# Mutating a minibinder against a Flavobacteriales hydrolase

The target was a putative hydrolase or acyltransferase of the alpha/beta superfamily, from Flavobacteriales.

Target sequence: MSSVRTFTFKEVTFHFTSKGSGPAILFLHGFLENKEMWNGIINGLPTALRKITVDLPGHGKSGNIGYIHTMEEMAEMVKALVDKLKLKKVFLVGHSMGGYVALAFAEKHPELVKGLVLMNSTTRADSDQKKKDRDRAIKLVKENHKSFIRNAIPHLFRPKNRRNMLEHVNHVKAEALKTSKQGIIAALEGMKIRDDREVLLHFAPYHFLFIAAKNDPVFPFEVLEDQLQANRVTPCITENGHMAHLEDFETVLTAIKKFVREN

Starting binder: MTKDERIRKSMKRHLRYMEESLEERIKKSSDPKLKEALKEVRELQELVDKKTVDEMIERIQEFVESYVEVITENQ

Structure prediction before any mutation:
């Protein structure tokens, strides 16, 4: 039950775990992360919840499908997992890029969604400047992906936590360094071209928990404020940075438990 | 692209996904609710550029609730 399992999608092997029984929660990691990022949260959730994690295309131990991994294609892979497990409705929890994947899934398969948690993410597509930033990142990754990772990871944390949580920063960096050059580039390309899904906050047949951090270096809080006010959204505002599952663990765990209980 | 144009583009894509889903299910089921839902999504597609964004949000929200019910009954 707790061991790593696999499945095939488009002739590529993907790795996942499933623990517990009852209502299903599917956890989707972000860029440069893997399914192991959820271990602390999963250990804090009741055994009467079925907690499922997966390594997304090109991340963790899962293979690459191609040279561009769109959020829609990653969501199709998640759909294949849902079908394999014969799940009728799931909660989705997405961190950053995992939020983009969750939104793509939920747009196409609203009947399968019990509720959607966005953690340190956005419903909007990239700005033109962000697309340029991703092109620069792709160039740096092609030259030296390990240097890119080592420089990028500390900047996900709130500035004061880069030193105060150095062991966490180093652990996240070590996990990110396991990601292949192809997987990194394919994900950057996929994120760059994703569709805007903000309208789902207004007419989706499910509710959102939107976990947003006041000091997130990736998503300035001011940019997210109107998304947090949408009618189908329960906001959860955290004090620290982009790695809220580490920097604000208790707040995040409590919010997820409450959201699942009430939906 | 204006905010209004961006939102309408997202609505059109969402409606197209629901249309395709209904068309696929009609191949496997004769439930008349599927054809009724398909007609309704196509009517919404005709209205996306003719009504205000707020009016379209209300119409699509109501439809999506019935769509999910129909799809769930025909899984």
């Amino acid at each position: 039950m707790s061991s790593v399992r696999t499945f095939t999608f488009k002739e590529v092997t993907f790795h996942f775990t499933s623990k517990g029984s009852g209502p299903a929660i599917l956890f989707l990691h972000g860029f440069l992360e893997n399914k192991e990022m959820w271990n602390g949260i999963i250990n804090g959730l009741p055994t009467a919840l079925r907690k499922i994690t997966v390594d997304l295309p090109g991340h963790g131990k899962s293979g690459n499908i191609g040279y561009i991994h769109t959020m829609e294609e990653m969501a199709e892979m998640v759909k294949a997992l849902v079908d394999k497990l014969k799940l009728k409705k799931v909660f989705l929890v997405g961190h950053s890029m995992g939020g983009y994947v969750a939104l793509a899934f939920a747009e196409k398969h609203p009947e399968l969604v019990k509720g959607l948690v966005l953690m340190n993410s956005t419903t909007r597509a990239d700005s033109d400047q962000k697309k340029k930033d991703r092109d620069r990142a792709i160039k740096l990754v092609k030259e030296n992906h390990k240097s890119f990772i080592r420089n990028a990871i500390p900047h996900l944390f709130r500035p004061k936590n880069r030193r105060n949580m150095l062991e966490h920063v180093n652990h996240v960096k070590a996990e990110a360094l396991k990601t292949s050059k192809q997987g990194i580039i394919a994900a950057l390309e996929g994120m760059k071209i994703r569709d805007d899904r903000e309208v789902l906050l207004h007419f989706a047949p499910y509710h959102f928990l939107f976990i947003a951090a006041k000091n997130d270096p990736v998503f300035p809080f001011e940019v997210l404020e109107d998304q947090l006010q949408a009618n189908r959204v329960t906001p959860c505002i955290t004090e620290n940075g982009h790695m809220a599952h580490l920097e604000d663990f208790e707040t995040v765990l409590t919010a997820i438990k409450k959201f699942v209980r009430e939906n | 692209m204006t905010k209004d144009e961006r939102i309408r583009k997202s609505m059109k894509r969402h409606l197209r996904y629901m249309e395709e889903s209904l068309e696929e299910r009609i191949k496997k089921s004769s439930d008349p609710k599927l054809k009724e839902a398909l007609k309704e999504v196509r009517e919404l597609q005709e209205l996306v550029d003719k009504k205000t964004v707020d009016e379209m949000i209300e119409r699509i929200q109501e439809f999506v609730e019935s769509y999910v019910e129909v799809i769930t009954e025909n899984q």

Every structure and every effect on binding described here was computed, not measured.

Step 1. The binder's first helix was mutated from R to D at position 13. R13 had formed salt bridges with target E107 and D195 and hydrogen-bonded to the backbone of D196. Predicted affinity fell sharply. D13 held no lasting contact, probably because a short, negative side chain can neither reach nor complement this acidic patch.

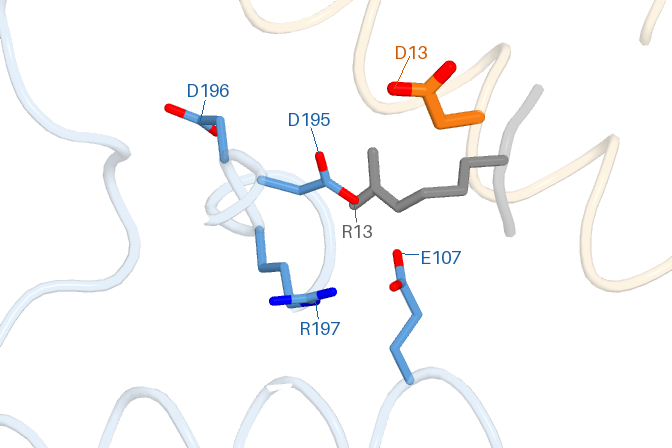
R to D at position 13 beside target E107, D195, D196 and R197, with the old side chain gray, the new one orange and target residues blue. The close-ups each come from a single predicted structure, whose polar contacts are dashed; some don't hold up in repeat predictions, and the text doesn't count them.

Step 2. R to W at position 13 came with Y to D at position 67, in the third helix. R13 had engaged the acidic patch, while Y67 only grazed target P110. The pair was computed to be highly unfavorable. The variant could not be placed on the target with confidence. Losing the arginine's charge was a plausible cause, though neither mutation was isolated.

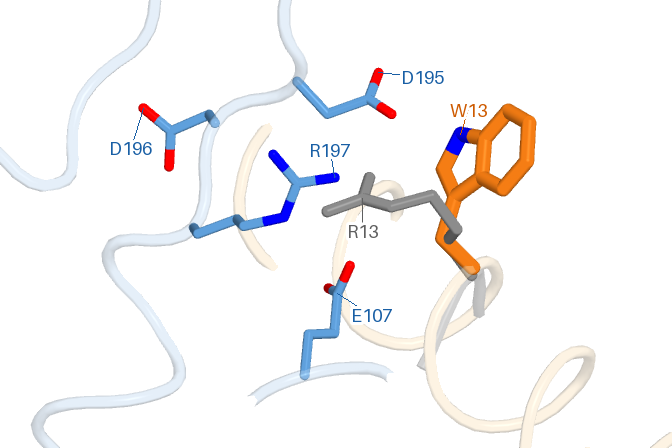
R to W at position 13, overlaid on the earlier design's pose, with target E107, D195, D196 and R197.

Step 3. The mutations were H to Q at position 14 and T to D at position 72. H14 had packed against target E107 and F203 and hydrogen-bonded to the E107 backbone; T72 had brushed E111. The variant outperformed in silico and became the incumbent. Q14 kept the F203 contact, and D72 formed a salt bridge with target K89, although binder R6 lost its bridge to E198. The new charge pair may have helped, but the credit could not be divided.

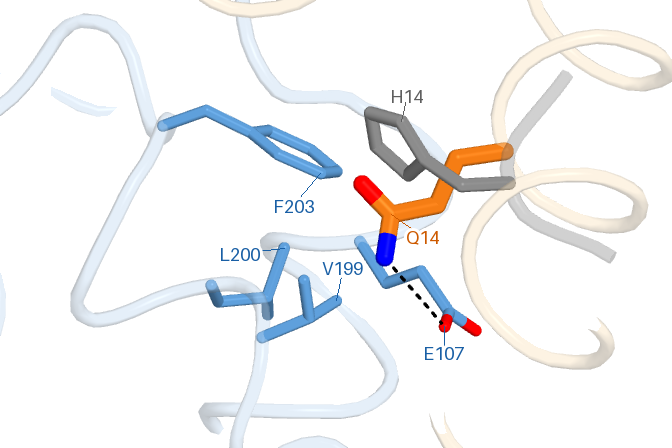
H to Q at position 14, with target E107, V199, L200 and F203.

Step 4. Y to M at position 17 was paired with E to D at position 65. Y17 had rested on target E107 and K108, and E65 had formed a salt bridge with R232. Together they were predicted to weaken binding. M17 kept the same partners, but D65 hardly reached R232. The shorter acid or the missing aromatic ring could have been responsible.

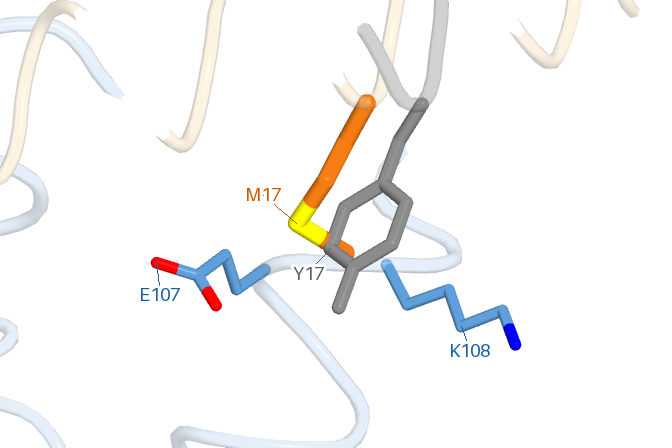
Y to M at position 17, with target E107 and K108.

Step 5. The binder changed from I to G at position 60, where the isoleucine had packed against target F203. Predicted affinity fell. G60 only skimmed the ring, and neighboring binder Q61 lost its packing there too. Glycine probably left F203 less covered, and it also tends to destabilize helices.

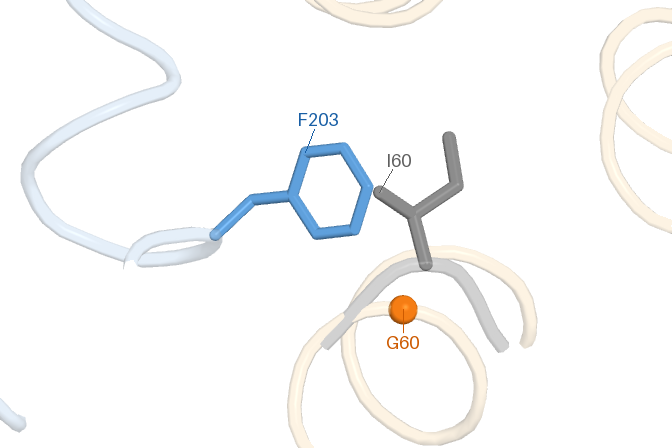
I to G at position 60, with target F203.

Step 6. This step combined R to W at position 13 with V to Q at position 64. R13 had bridged target E107 and D195, and V64 had sat against P205. The variant badly underperformed in silico. No reliable binding arrangement emerged. It shared W13 with step 2, which cast suspicion on that mutation, although polar glutamine may also have suited the proline poorly.

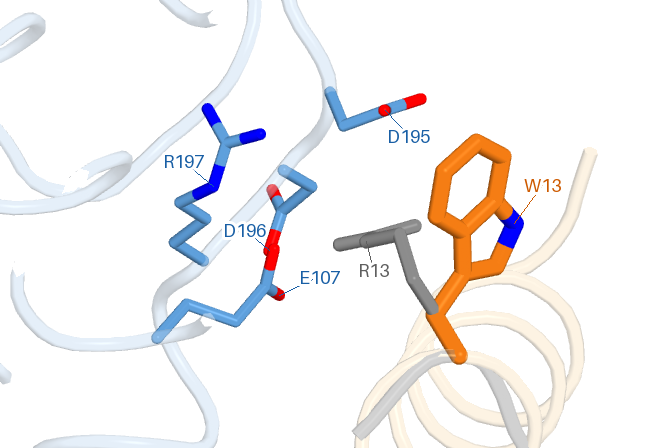
R to W at position 13, superimposed on the earlier design's pose, with target E107, D195, D196 and R197.

Step 7. The mutation was I to F at position 7, where the isoleucine only lightly touched target V199. It was predicted to strengthen binding greatly and joined the incumbent. F7 packed against target E198, V199 and H202, and binder R6 regained its salt bridge with E198. The broad ring apparently filled space that isoleucine had left open, perhaps steadying this end of the helix.

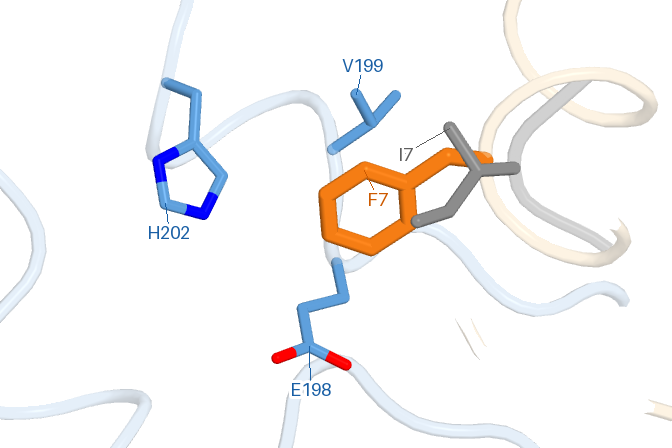
I to F at position 7, with target E198, V199 and H202.

Step 8. The mutations were F to Y at position 7, R to I at position 13 and Y to E at position 67. F7 had lain across target E198, V199 and H202, R13 had paired with the acidic patch, and Y67 had grazed P110 and E111. Predicted affinity dropped steeply. The modelled complex was too uncertain for its contacts to be read. Removing the positive charge at position 13 was again a suspect, but any of the mutations could have contributed.

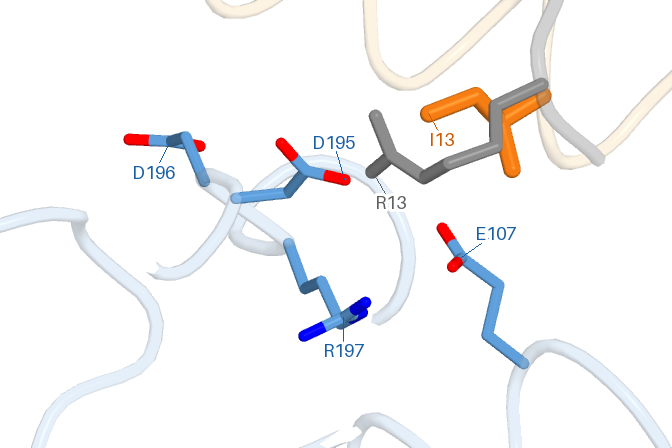
R to I at position 13, with target E107, D195, D196 and R197.

Step 9. I to S at position 60 accompanied Y to M at position 67. I60 had packed on target F203, and Y67 had been at the fringe of P110 and E111. The combination was computed to be strongly unfavorable. S60 still touched F203, but M67 had no persistent partner, and binder I57 lost its packing against V199 and F203. As in step 5, a small residue at position 60 may have loosened the hydrophobic cluster, though M67 could have shared the blame.

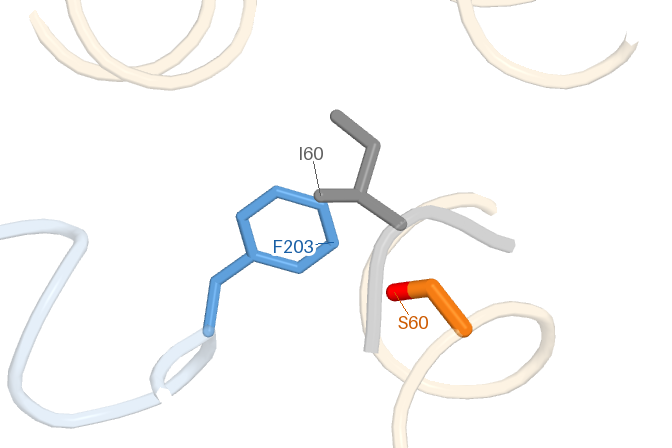
I to S at position 60, with target F203.

Step 10. The binder went from F to L at position 7, replacing the ring that met target E198, V199 and H202. The variant underperformed in silico by a wide margin. L7 kept E198 and V199 but not H202, and binder I57 came off V199. Hydrophobicity alone was evidently insufficient: like the original isoleucine, leucine seemed to lack the ring's reach.

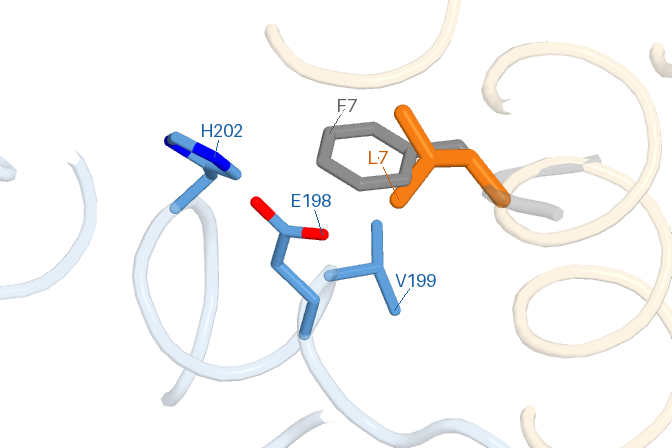
F to L at position 7, with target E198, V199 and H202.

Step 11. At the binder's C-terminus, the mutation was Q to K at position 75. Q75 had made only glancing contact with target K88. Predicted affinity was essentially unchanged, and the incumbent stayed. K75 hydrogen-bonded to the K88 backbone, but a bond from a mobile chain end probably adds little.

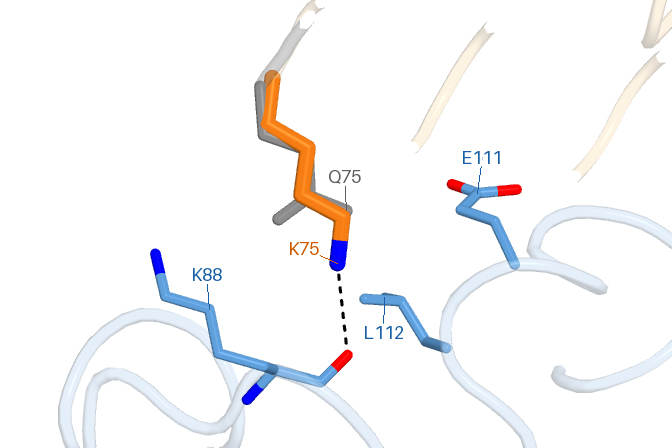
Q to K at position 75, with target K88, E111 and L112.

Step 12. S to E at position 10 was combined with Y to S at position 67. S10 had sat loosely near target E107, D196, R197 and V199, while Y67 brushed P110 and E111. The pair was predicted to weaken binding substantially. E10 gained packing and hydrogen bonds to the backbone of target E198 and V199, but put a negative charge beside D196. Binder R13 lost its salt bridge with D195, and S67 made no stable contact. Repulsion may have outweighed the new bonds, though the lost tyrosine could also have mattered.

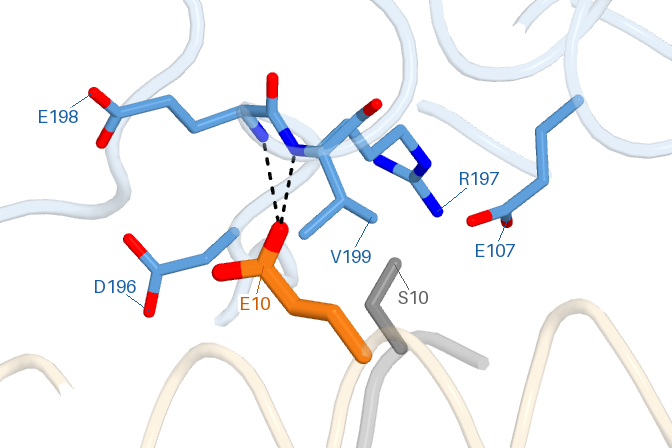
S to E at position 10, with target E107, D196, R197, E198 and V199.

Step 13. The mutations were V to A at position 70 and Q to R at position 75. V70 had no regular target partner, and Q75 just reached target K88. The pair was computed to be about neutral and was not kept. A70 stayed off the interface. R75 packed on K88 and hydrogen-bonded to the backbone of target K88 and E111, but lay near the positive K89. As in step 11, extra contacts at the tail seemed to count for little.

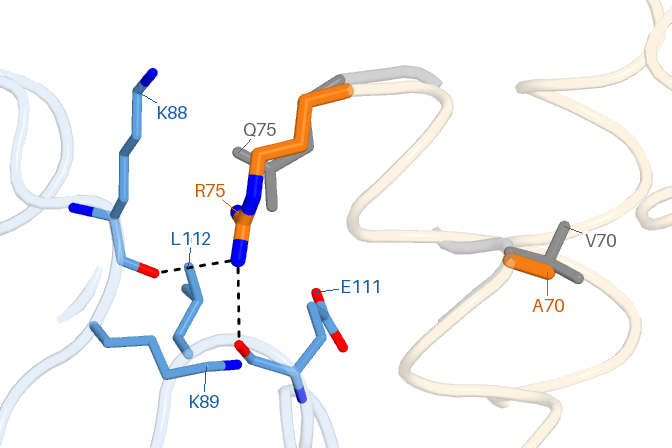
Q to R at position 75 and V to A at position 70, with target K88, K89, E111 and L112.

Step 14. This step made F to Y at position 7, S to L at position 10 and Q to H at position 14. F7 had covered target E198, V199 and H202, and S10 had lightly touched the loop around D196. Q14 had hydrogen-bonded to E107 and packed against it, L200 and F203. Predicted affinity fell a long way. Y7 kept its packing and added hydrogen bonds to E198 and H202, L10 packed on D196 and V199, and H14 retained only F203. Binder R6 and R13 both lost some packing. A bulkier residue at position 10 may have shifted the helix, but the contacts did not single out a cause.

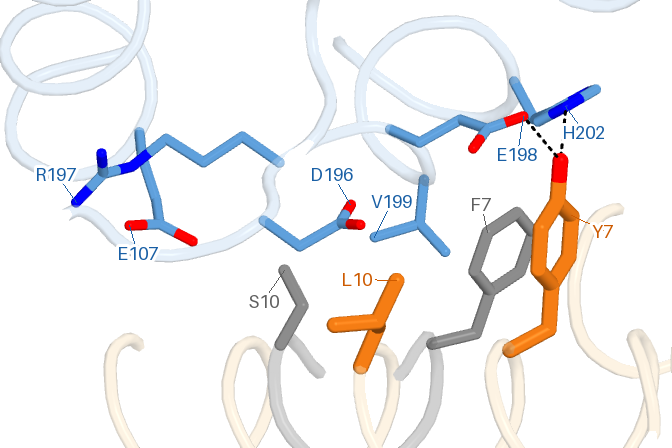
F to Y at position 7 and S to L at position 10, with target E107, D196, R197, E198, V199 and H202.

Step 15. The sole mutation was R to F at position 13, where arginine had bonded with target E107, D195 and D196. It was computed to be very unfavorable. F13 packed against D195, but the salt bridges and backbone hydrogen bond were gone. Together with step 1, this suggested that the site needed positive charge and that bulk was no substitute.

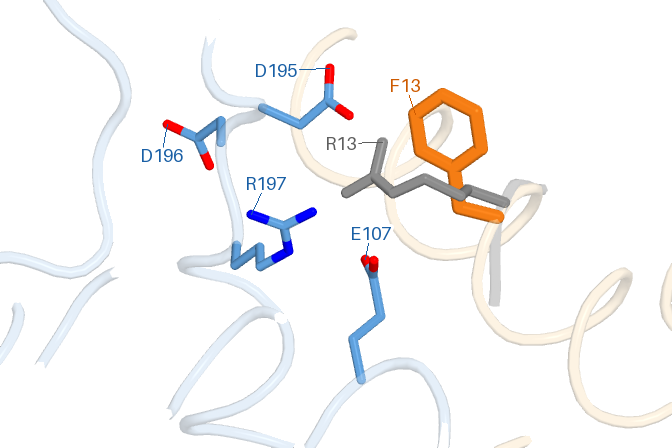
R to F at position 13, with target E107, D195, D196 and R197.

Step 16. The third helix received Q to H at position 61, V to L at position 64 and E to V at position 65. Q61 had packed on target F203 and R232, V64 had touched P205, and E65 had formed a salt bridge with R232. Predicted affinity rose, and all three entered the incumbent. H61 packed on F203 and hydrogen-bonded to the backbone of F203 and A204, L64 spanned F203 and P205, and V65 packed on P205. Fuller coverage of this nonpolar loop probably outweighed the lost salt bridge, though no one mutation could be credited.

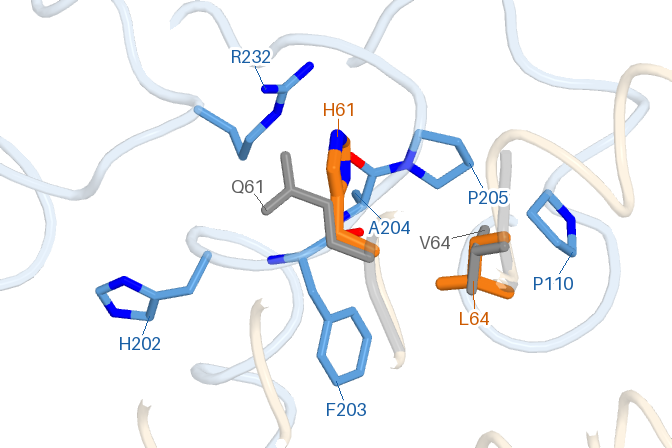
Q to H at position 61 and V to L at position 64, with target P110, H202, F203, A204, P205 and R232.

Step 17. The mutation was R to K at position 13, where the arginine still bridged target E107 and D195 and bonded to the D196 backbone. The variant performed about equally in silico, so the incumbent kept R13. K13 preserved those salt bridges and added another with target E72, while losing the backbone hydrogen bond. A long, positive side chain appeared to be the main requirement.

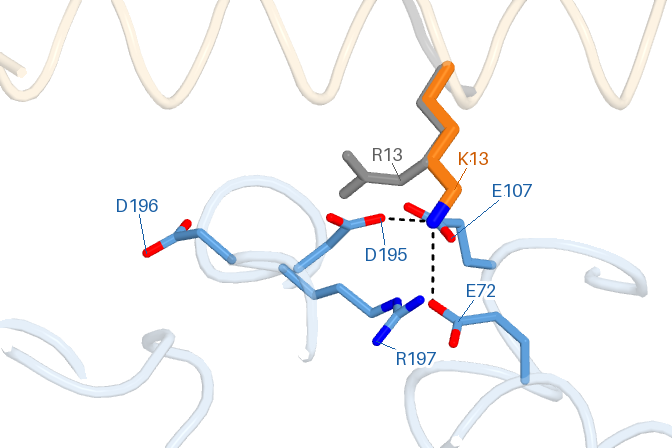
R to K at position 13, with target E72, E107, D195, D196 and R197.

The best design came from step 16 and carried F7, Q14, H61, L64, V65 and D72. It far outperformed the starting binder in silico, with a confidently predicted interface.

Final binder: MTKDERFRKSMKRQLRYMEESLEERIKKSSDPKLKEALKEVRELQELVDKKTVDEMIERIHEFLVSYVEVIDENQ

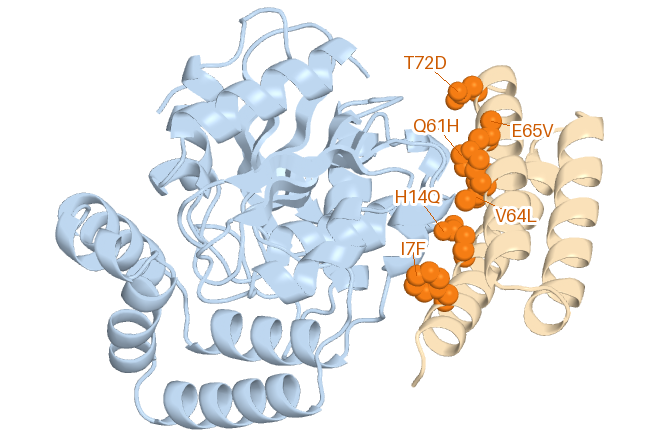
The final complex, with the target pale blue, the binder pale orange and side chains that differ from the start shown as orange spheres.

For this target, the predictions most clearly favor two features in the binder's first helix: arginine or lysine at position 13, facing target E107 and D195, and phenylalanine at position 7, lying across target E198, V199 and H202. In the third helix, they favor substantial nonpolar side chains over target F203 and P205, with I60 supported directly and L64 and V65 as a group with H61. Q14 and D72, the latter paired with target K89, were also favored together.

The predictions argue against acidic or hydrophobic residues at position 13, aliphatic replacements for F7 and small residues at position 60. More tentatively, they favor keeping S10 and Y67, and leaving F7 without a hydroxyl, since those changes fared poorly but were only tried in combinations. Added contacts at position 75 brought no clear predicted gain.